The target is a DUF4364 family protein from a Clostridiaceae bacterium.

Target sequence: MSNSQLPNAKLIILYILQKLPGISATDLMKQSIDSLYMDYFMFSQAKDELLRDHLMIESVRKGETRKNASGHPVALCDITPEGQSVLNRLLPTLPTAALSYLTAEASKSVINIKKSTEIRAYFEPDADGHYNVHMILKEGERIVANITLNAPTERIAEQMCTRWKSATSDIYATLINQLSEST

Starting nanobody, numbered sequentially along the chain: QVQLVESGGGLVQTGDSLRLSCAASGRTFSIDTMGWFRQAPGKERELVAAIKWSGGSTYYADFAKGRFTISRDNAKNMLYLRMSSLKPEDTAVYYCAADVKERIGGKLKYTLYWGQGTQVTVSS

In silico complex, binder last:
Amino acid sequence: MSNSQLPNAKLIILYILQKLPGISATDLMKQSIDSLYMDYFMFSQAKDELLRDHLMIESVRKGETRKNASGHPVALCDITPEGQSVLNRLLPTLPTAALSYLTAEASKSVINIKKSTEIRAYFEPDADGHYNVHMILKEGERIVANITLNAPTERIAEQMCTRWKSATSDIYATLINQLSEST
Amino acid sequence: QVQLVESGGGLVQTGDSLRLSCAASGRTFSIDTMGWFRQAPGKERELVAAIKWSGGSTYYADFAKGRFTISRDNAKNMLYLRMSSLKPEDTAVYYCAADVKERIGGKLKYTLYWGQGTQVTVSS
């Protein structure tokens, strides 16, 4: 499990809490896991550490009538002032792809966390009549992704470039998840 | 579809050791992570330990560190939890769980599968 996945998971949870104060523990879990940046176990670990470090709180409101899957009153989650400070400081370290996902799931709020972000894709023919497809994601001068794949036809190369530009966050998340599980 | 069956629970005394087992069957090649949760009476279910099915990375809750060991046998599709230095506060129903990344309705999603649970009771 990659060390970079857990810190990003924590920031994603804090971001959701900032946008949805008082979100139920069940809904927080659902939104976090549906991001595909963490599974149930990673979410559980990240949440436990956020609670331990006092960056979030979880409580049952007096008079709560809703029940969770265990039959207990639904707990509600909030970010703490300490958690807000951490989020404000570290949110720019999340890849643009992750922020794009979070914006889409929070719906309406457009998050303009401005770093100079560059998403590029282009292709070139190789000597064998195939195509080298270059897919790049940069934040300022930092290369977040620089991927080269060989495609058998120009049509496929064009489609790969179009998909990179339109679905960068989903593609990047898939690659990170697949590759970060190797040891 | 993944089915999980726990075994090995029981009544033990403070300080004893106990080994829980979980047999996985069905589409087990799809399992990404397995682990153990527990639920004490009147409390919410809490993560105990987890292990990546490929590569074997592990995680332990703070209360489990140094006392519990999670392990797997991929050839037998078995997950284990060895618990030592047991305390009365470890009394709970222990659940095996498996997280599977699968495509549902064209979207990739994690699906969590649960076993039936096995009771562990630690007496003073």
């Amino acid at each position: 499990m990659s060390n970079s996945q857990l810190p990003n998971a924590k920031l994603i949870i804090l971001y959701i809490l900032q946008k949805l104060p008082g979100i139920s523990a069940t809904d927080l879990m659902k939104q976090s896991i549906d991001s595909l940046y963490m599974d149930y176990f990673m979410f559980s670990q990240a949440k436990d550490e956020l609670l331990r470090d006092h960056l979030m709180i979880e409580s049952v409101r007096k008079g709560e009538t809703r029940k969770n899957a265990s039959g207990h009153p639904v707990a509600l989650c909030d970010i703490t002032p300490e958690g807000q400070s951490v989020l404000n400081r570290l949110l720019p370290t999340l890849p643009t792809a992750a922020l794009s996902y979070l914006t889409a799931e929070a719906s309406k709020s457009v998050i303009n966390i401005k770093k100079s972000t560059e998403i590029r894709a282009y292709f070139e023919p190789d000597a064998d009549g195939h195509y080298n497809v270059h897919m790049i994601l940069k934040e300022g001068e930092r290369i977040v992704a620089n991927i080269t794949l060989n495609a058998p036809t120009e049509r496929i190369a064009e489609q790969m470039c179009t998909r990179w530009k339109s679905a960068t966050s989903d593609i990047y998340a898939t690659l990170i998840n697949q590759l970060s599980e190797s040891t | 579809q993944v089915q999980l069956v726990e075994s090995g629970g029981g009544l033990v005394q403070t300080g004893d050791s106990l080994r829980l087992s979980c047999a996985a069957s069905g589409r087990t090649f799809s399992i990404d992570t397995m682990g153990w949760f527990r639920q004490a009476p009147g409390k919410e279910r809490e993560l105990v330990a987890a292990i990546k099915w490929s590569g074997g990375s592990t995680y332990y809750a703070d209360f489990a560190k140094g006392r519990f060991t999670i392990s797997r046998d991929n050839a037998k599709n078995m997950l284990y939890l060895r618990m030592s230095s047991l305390k009365p506060e470890d009394t709970a129903v222990y659940y095996c769980a498996a997280d599977v990344k699968e495509r549902i309705g064209g979207k990739l999603k994690y699906t969590l599968y649960w076993g039936q649970g096995t009771q562990v009771t630690v007496s003073s």

All structures here were computed, and each effect on binding is a prediction drawn from the modelled interface, not a measurement.

## Variant 1: p.Asp99Ser

The CDR3 mutation p.Asp99Ser ranked higher than the starting design. The binder's Asp99 had lain against the target's Asp39, Tyr40 and Phe41 and hydrogen-bonded to the Tyr40 backbone, but this put two negative charges close together. Serine gave up Tyr40 and formed a hydrogen bond to Asp39 instead. Trading repulsion for a hydrogen bond probably explained the gain, and this variant became the baseline.

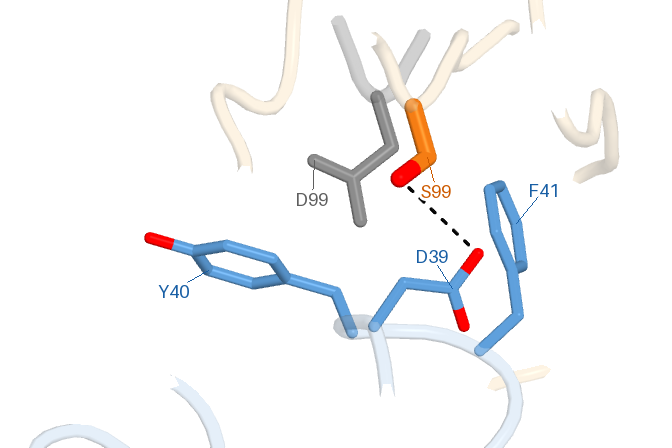
The p.Asp99Ser site beside target Asp39, Tyr40 and Phe41, with the old side chain in gray, the new one in orange and target residues in blue. Each close-up shows one of several predicted models, with close polar atoms joined by dashes; some don't hold up in repeat predictions, and the text doesn't count them.

## Variant 2: p.Ala50Tyr

In CDR2, p.Ala50Tyr was expected to help binding. Alanine had reached only the target's Phe41, whereas tyrosine also extended to Gln45 on the same helix and hydrogen-bonded to it. The binder's Leu47 gained contact with Gln45 too. An aromatic ring with a polar tip seemed well suited to this mixed surface, and Tyr50 was carried forward.

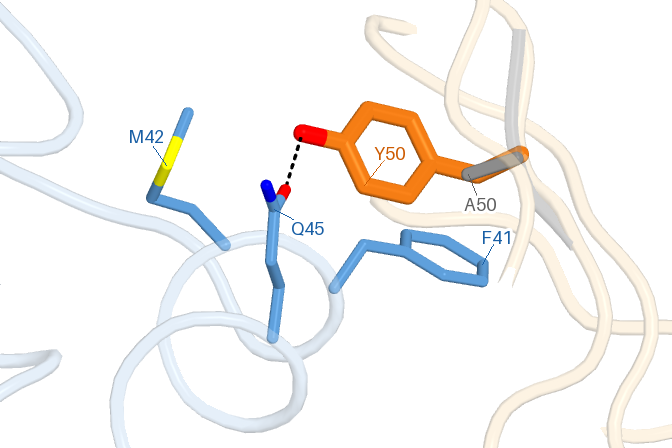
The p.Ala50Tyr site with target Phe41, Met42 and Gln45.

## Variant 3: p.Ser57Leu

The ranking stayed about level with p.Ser57Leu, also in CDR2. Serine had made no consistent contact, and leucine only grazed the target's Ser2 and Asn3. These polar residues near the chain's start probably offered a hydrophobic side chain little to bury. The baseline kept Ser57.

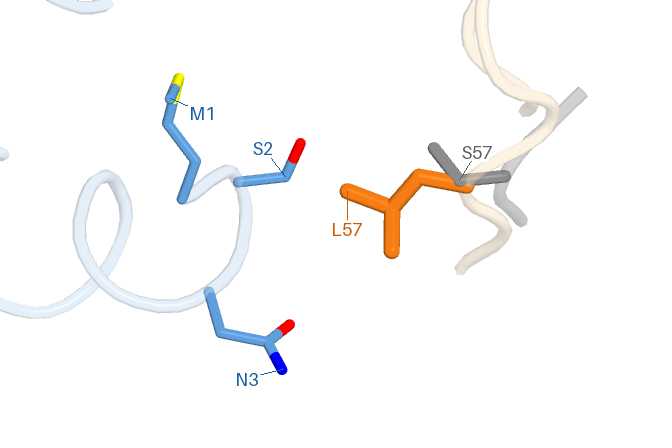
The p.Ser57Leu site near target Met1, Ser2 and Asn3.

## Variant 4: p.Ala98Pro

Introducing p.Ala98Pro at the base of CDR3 was expected to hurt. Both alanine and proline just brushed the target's Phe41, but the binder's neighboring Ala97 lost its contact with that ring. Proline restricts the backbone and lacks an amide hydrogen, so it may have disturbed the local structure. Ala98 stayed.

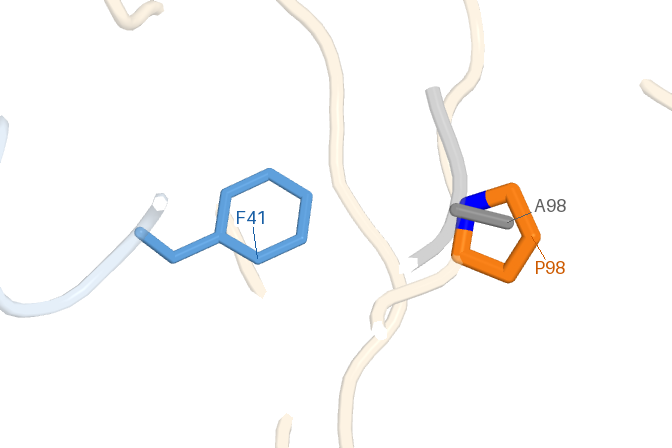
The p.Ala98Pro site with target Phe41.

## Variant 5: p.Ser99Arg

With p.Ser99Arg, the design ranked far lower. The baseline's serine had hydrogen-bonded to the target's Asp39 and sat against Phe41, while the arginine variant could not be placed reliably on the target, leaving no contacts to interpret. Although a positive charge might seem a natural partner for Asp39, arginine was perhaps too large for the space. It was dropped.

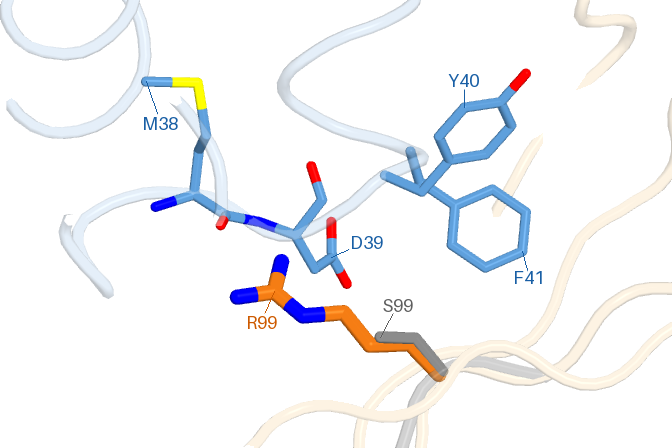
The p.Ser99Arg variant laid onto the baseline's pose, with target Met38, Asp39, Tyr40 and Phe41.

## Variant 6: p.Met34Tyr

The CDR1 mutation p.Met34Tyr was expected to make little difference. Methionine and tyrosine each had only marginal contact with the target's Phe41. This position usually faces into a nanobody's core, which may be why the ring added nothing at the interface. The baseline was unchanged.

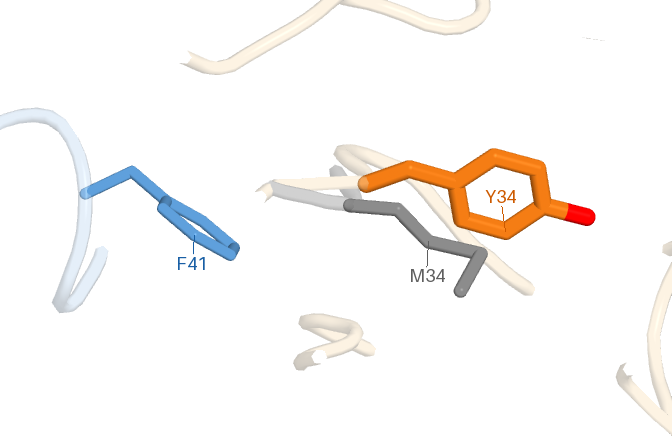
The p.Met34Tyr site with target Phe41.

## Variant 7: p.Tyr110Ser

A similar rank to the baseline came from p.Tyr110Ser in CDR3. Tyrosine had covered the target's Ile33, Leu36, Met38 and Asp39, whereas serine only skimmed Ile33, Leu36 and Asp39. Meanwhile, the binder's Asp32 no longer sat close to the like-charged Asp39. That relief may have offset the lost packing, or the ring may have contributed less than its footprint suggested. Tyr110 was retained.

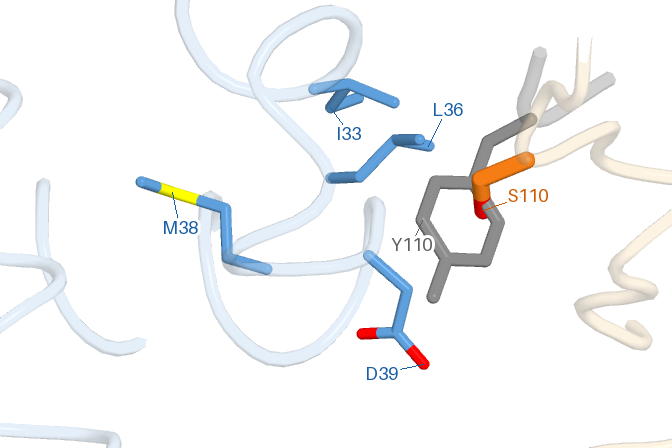
The p.Tyr110Ser site with target Ile33, Leu36, Met38 and Asp39.

## Variant 8: p.Thr33Lys

Making p.Thr33Lys in CDR1 left the ranking essentially unchanged. Threonine had hydrogen-bonded to the target's Asp39 and rested against Phe41. Lysine kept both partners and formed a salt bridge with Asp39. The cost of desolvating and ordering a long, charged side chain may have cancelled any benefit, and Thr33 stayed.

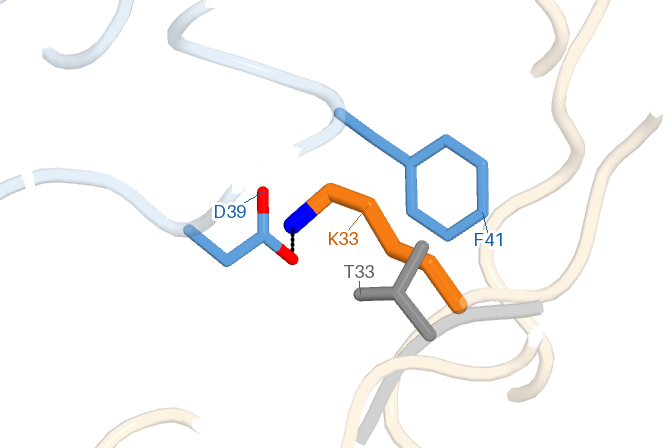
The p.Thr33Lys site with target Asp39 and Phe41.

## Variant 9: p.Tyr59Ser

In CDR2, p.Tyr59Ser ranked higher. Tyrosine had leaned on the target's Gln45, while serine made only glancing contact with Gln45 and Asn3, and the binder's Leu47 lost its contact with Phe41. These losses did not explain the gain. One possibility was that a smaller residue eased crowding around Gln45, which the binder's Tyr50 also engaged. Ser59 joined Ser99 and Tyr50 in the baseline.

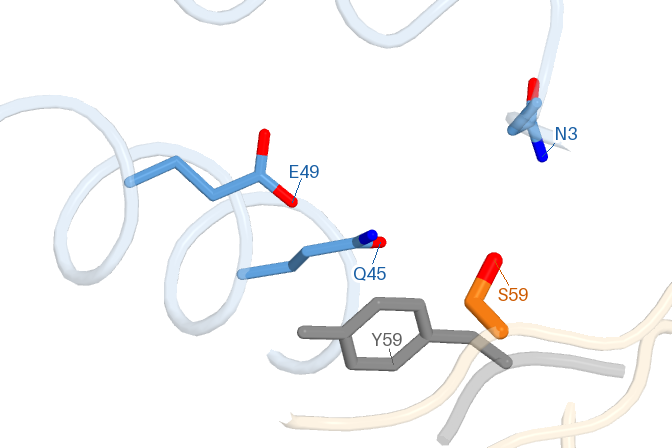
The p.Tyr59Ser site with target Asn3, Gln45 and Glu49.

## Variant 10: p.Tyr50Val

The mutation p.Tyr50Val was expected to hurt considerably. In this baseline, Tyr50 lay across the target's Phe41, Met42 and Gln45 and hydrogen-bonded to Gln45. Valine reached only Phe41, and the binder's Leu47 lost touch with the target's Ser44. A new hydrogen bond from the binder's Ser59 to Gln45 apparently could not make up for the missing ring and hydroxyl, so Tyr50 remained.

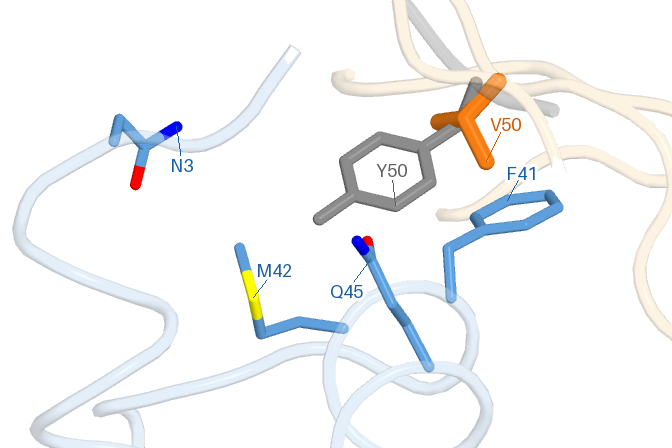
The p.Tyr50Val site with target Asn3, Phe41, Met42 and Gln45.

## Variant 11: p.Ser99Asn

The design fell far down the ranking with p.Ser99Asn. Asparagine still touched the target's Asp39 and Phe41, but it exchanged serine's hydrogen bond to Asp39 for one to the Tyr40 backbone, as the original aspartate had made. Elsewhere, hydrogen bonds appeared from the binder's Arg45 backbone to target Ser70 and from the binder's Ser59 to target Gln45. Since asparagine is neutral, the result suggested that serine's small size or its bond to Asp39 mattered beyond the removal of charge. Ser99 was kept.

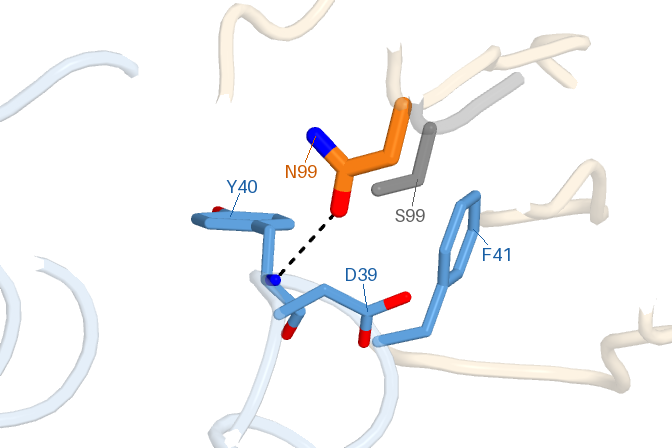
The p.Ser99Asn site with target Asp39, Tyr40 and Phe41.

## Variant 12: p.Ser59Leu

For p.Ser59Leu, the prediction was a much lower rank. Serine had only brushed the target's Asn3 and Gln45, whereas leucine pressed against Gln45, as tyrosine had earlier. Both larger residues thus made firmer contact and fared worse than serine, suggesting that bulk was unwelcome beside this polar side chain. The baseline kept Ser59.

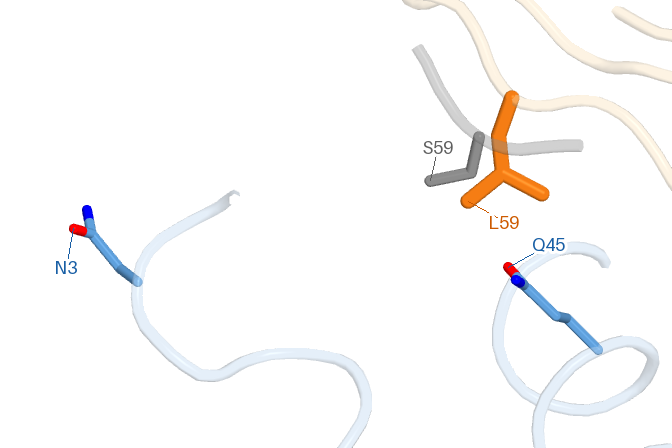
The p.Ser59Leu site with target Asn3 and Gln45.

## Variant 13: p.Tyr50Ala

The reversion p.Tyr50Ala was expected to hurt. Alanine held on to the target's Phe41 but lost Met42 and Gln45, hydrogen bond included, while the binder's Leu47 regained contact with Phe41. This supported the idea that tyrosine's reach along the helix mattered, although the contacts did not make clear why valine had cost more than alanine. Tyr50 stayed in place.

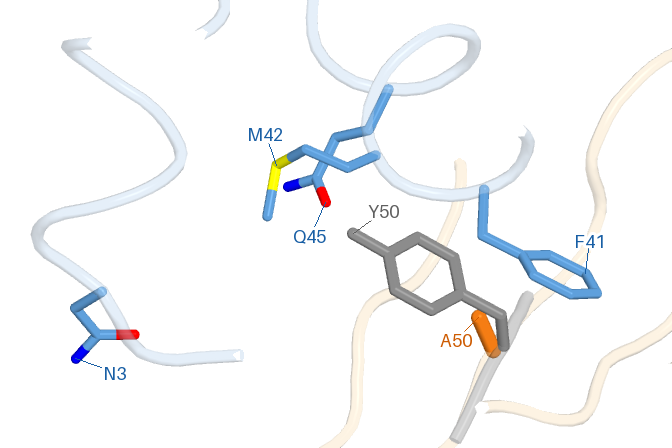
The p.Tyr50Ala site with target Asn3, Phe41, Met42 and Gln45.

## Variant 14: p.Thr33Asn

Back in CDR1, p.Thr33Asn ranked about even with the baseline. Asparagine reproduced threonine's hydrogen bond to the target's Asp39 and its contact with Phe41, and the binder's Leu47 also picked up Phe41. Position 33 appeared to tolerate different side chains able to donate a hydrogen bond to Asp39. With no gain, threonine was retained.

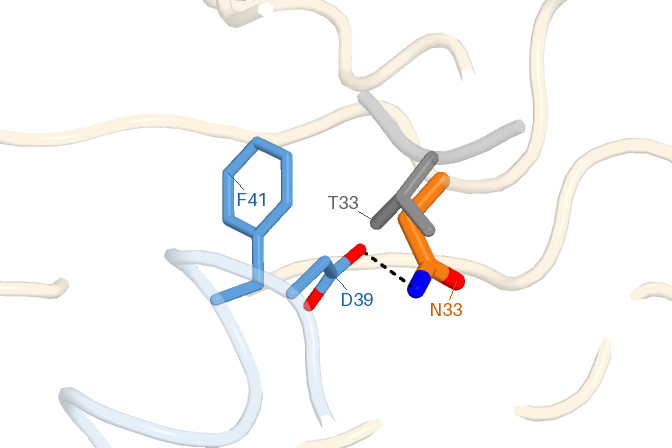
The p.Thr33Asn site with target Asp39 and Phe41.

## Variant 15: p.Leu108Trp

The CDR3 mutation p.Leu108Trp was expected neither to help nor to hurt appreciably. Leucine had rested against the target's Leu36, and tryptophan did the same without finding another partner. The smaller side chain probably already covered the available hydrophobic surface, and Leu108 stayed.

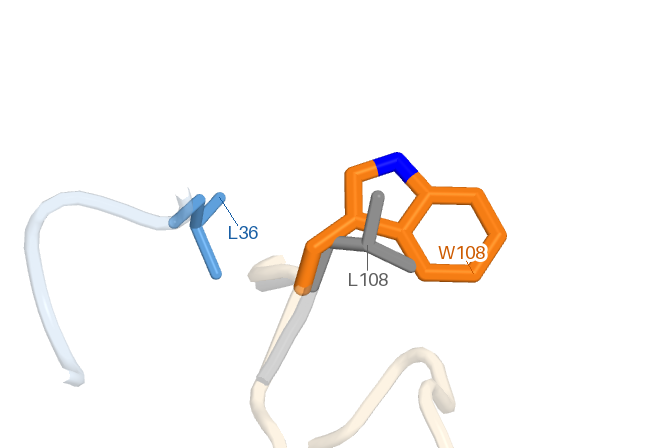
The p.Leu108Trp site with target Leu36.

## Variant 16: p.Ser99Met

A steep drop in rank followed p.Ser99Met. Methionine touched the target's Asp39, Tyr40 and Phe41 but lost serine's hydrogen bond. The binder's Lys52 gained a salt bridge with Asp39, and its Arg45 backbone and Ser59 hydrogen-bonded to target Ser70 and Gln45, respectively. However, the binder's Leu47 and Tyr110 lost their respective contacts with target Ser44 and Met38. Such scattered changes suggested that the longer side chain had shifted the binder on the target. It was not adopted.

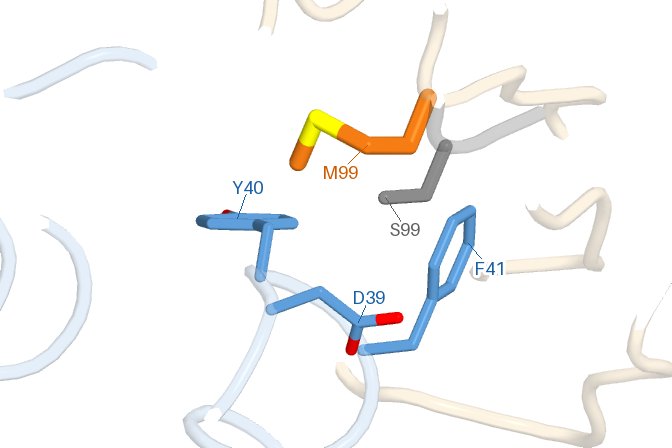
The p.Ser99Met site with target Asp39, Tyr40 and Phe41.

## Variant 17: p.Ser99Phe

The mutation p.Ser99Phe was expected to hurt substantially. The ring met the target's Asp39, Tyr40 and Phe41 but could not replace serine's hydrogen bond to Asp39. The binder's Gln39 and Arg45 gained hydrogen bonds with target Ser70, while its Leu47, Tyr50 and Tyr110 lost packing against target Ser44, Gln45 and Met38, respectively. Bulk at position 99 again seemed to displace the surrounding interface, and serine remained.

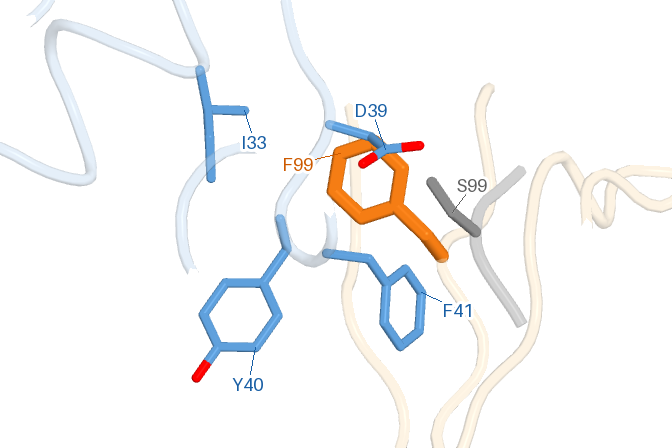
The p.Ser99Phe site with target Ile33, Asp39, Tyr40 and Phe41.

## What the predictions favored

The best design overall was variant 9, carrying p.Ala50Tyr + p.Tyr59Ser + p.Asp99Ser. It ranked far higher than the starting nanobody, and its interface was predicted with confidence.

Final sequence: QVQLVESGGGLVQTGDSLRLSCAASGRTFSIDTMGWFRQAPGKERELVAYIKWSGGSTSYADFAKGRFTISRDNAKNMLYLRMSSLKPEDTAVYYCAASVKERIGGKLKYTLYWGQGTQVTVSS

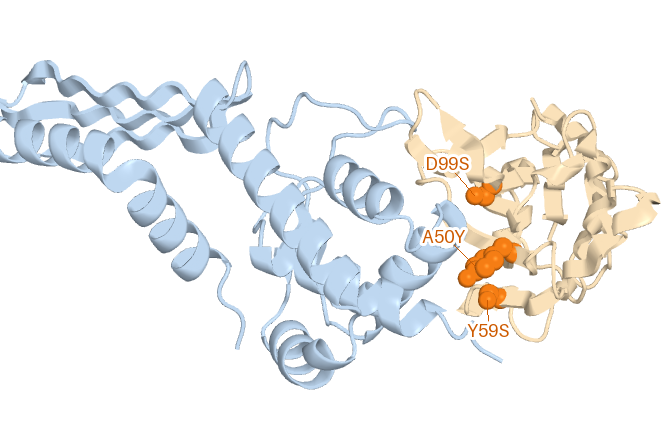
The final complex, with the target in pale blue, the binder in pale orange and the side chains that differ from the start as orange spheres.

The modelled interface centered on the target's Asp39, Tyr40 and Phe41 and continued along the helix to Gln45. The binder's Phe37, Ala97, Leu112 and Trp114 supplied hydrophobic contacts around the two aromatic rings, and its Leu47 lay against target Ser44 and Gln45. Farther out, the binder's Glu44 hydrogen-bonded to target Asn68 and His72, and its Asp62 formed a salt bridge with target Arg52. None of these binder positions was mutated, so their individual importance remained untested.

The predictions favored a small hydrogen-bond donor at binder position 99, facing the target's Asp39, and serine outranked every alternative tried. At position 50 they favored tyrosine, long enough to span the target's Phe41, Met42 and Gln45 and hydrogen-bond to the last. Position 59 did best with a small polar residue. Position 33 accepted threonine, asparagine or lysine as a partner for Asp39, while extra bulk at 34, 57 or 108 brought no benefit, and the ring at 110 could be lost with little change.

The predicted choices to avoid were a negative charge or a larger side chain at binder position 99, proline at 98, a short aliphatic residue at 50 and bulk at 59. Across these variants, a side chain's fit to its site was a better guide to predicted binding than how much of the target it touched.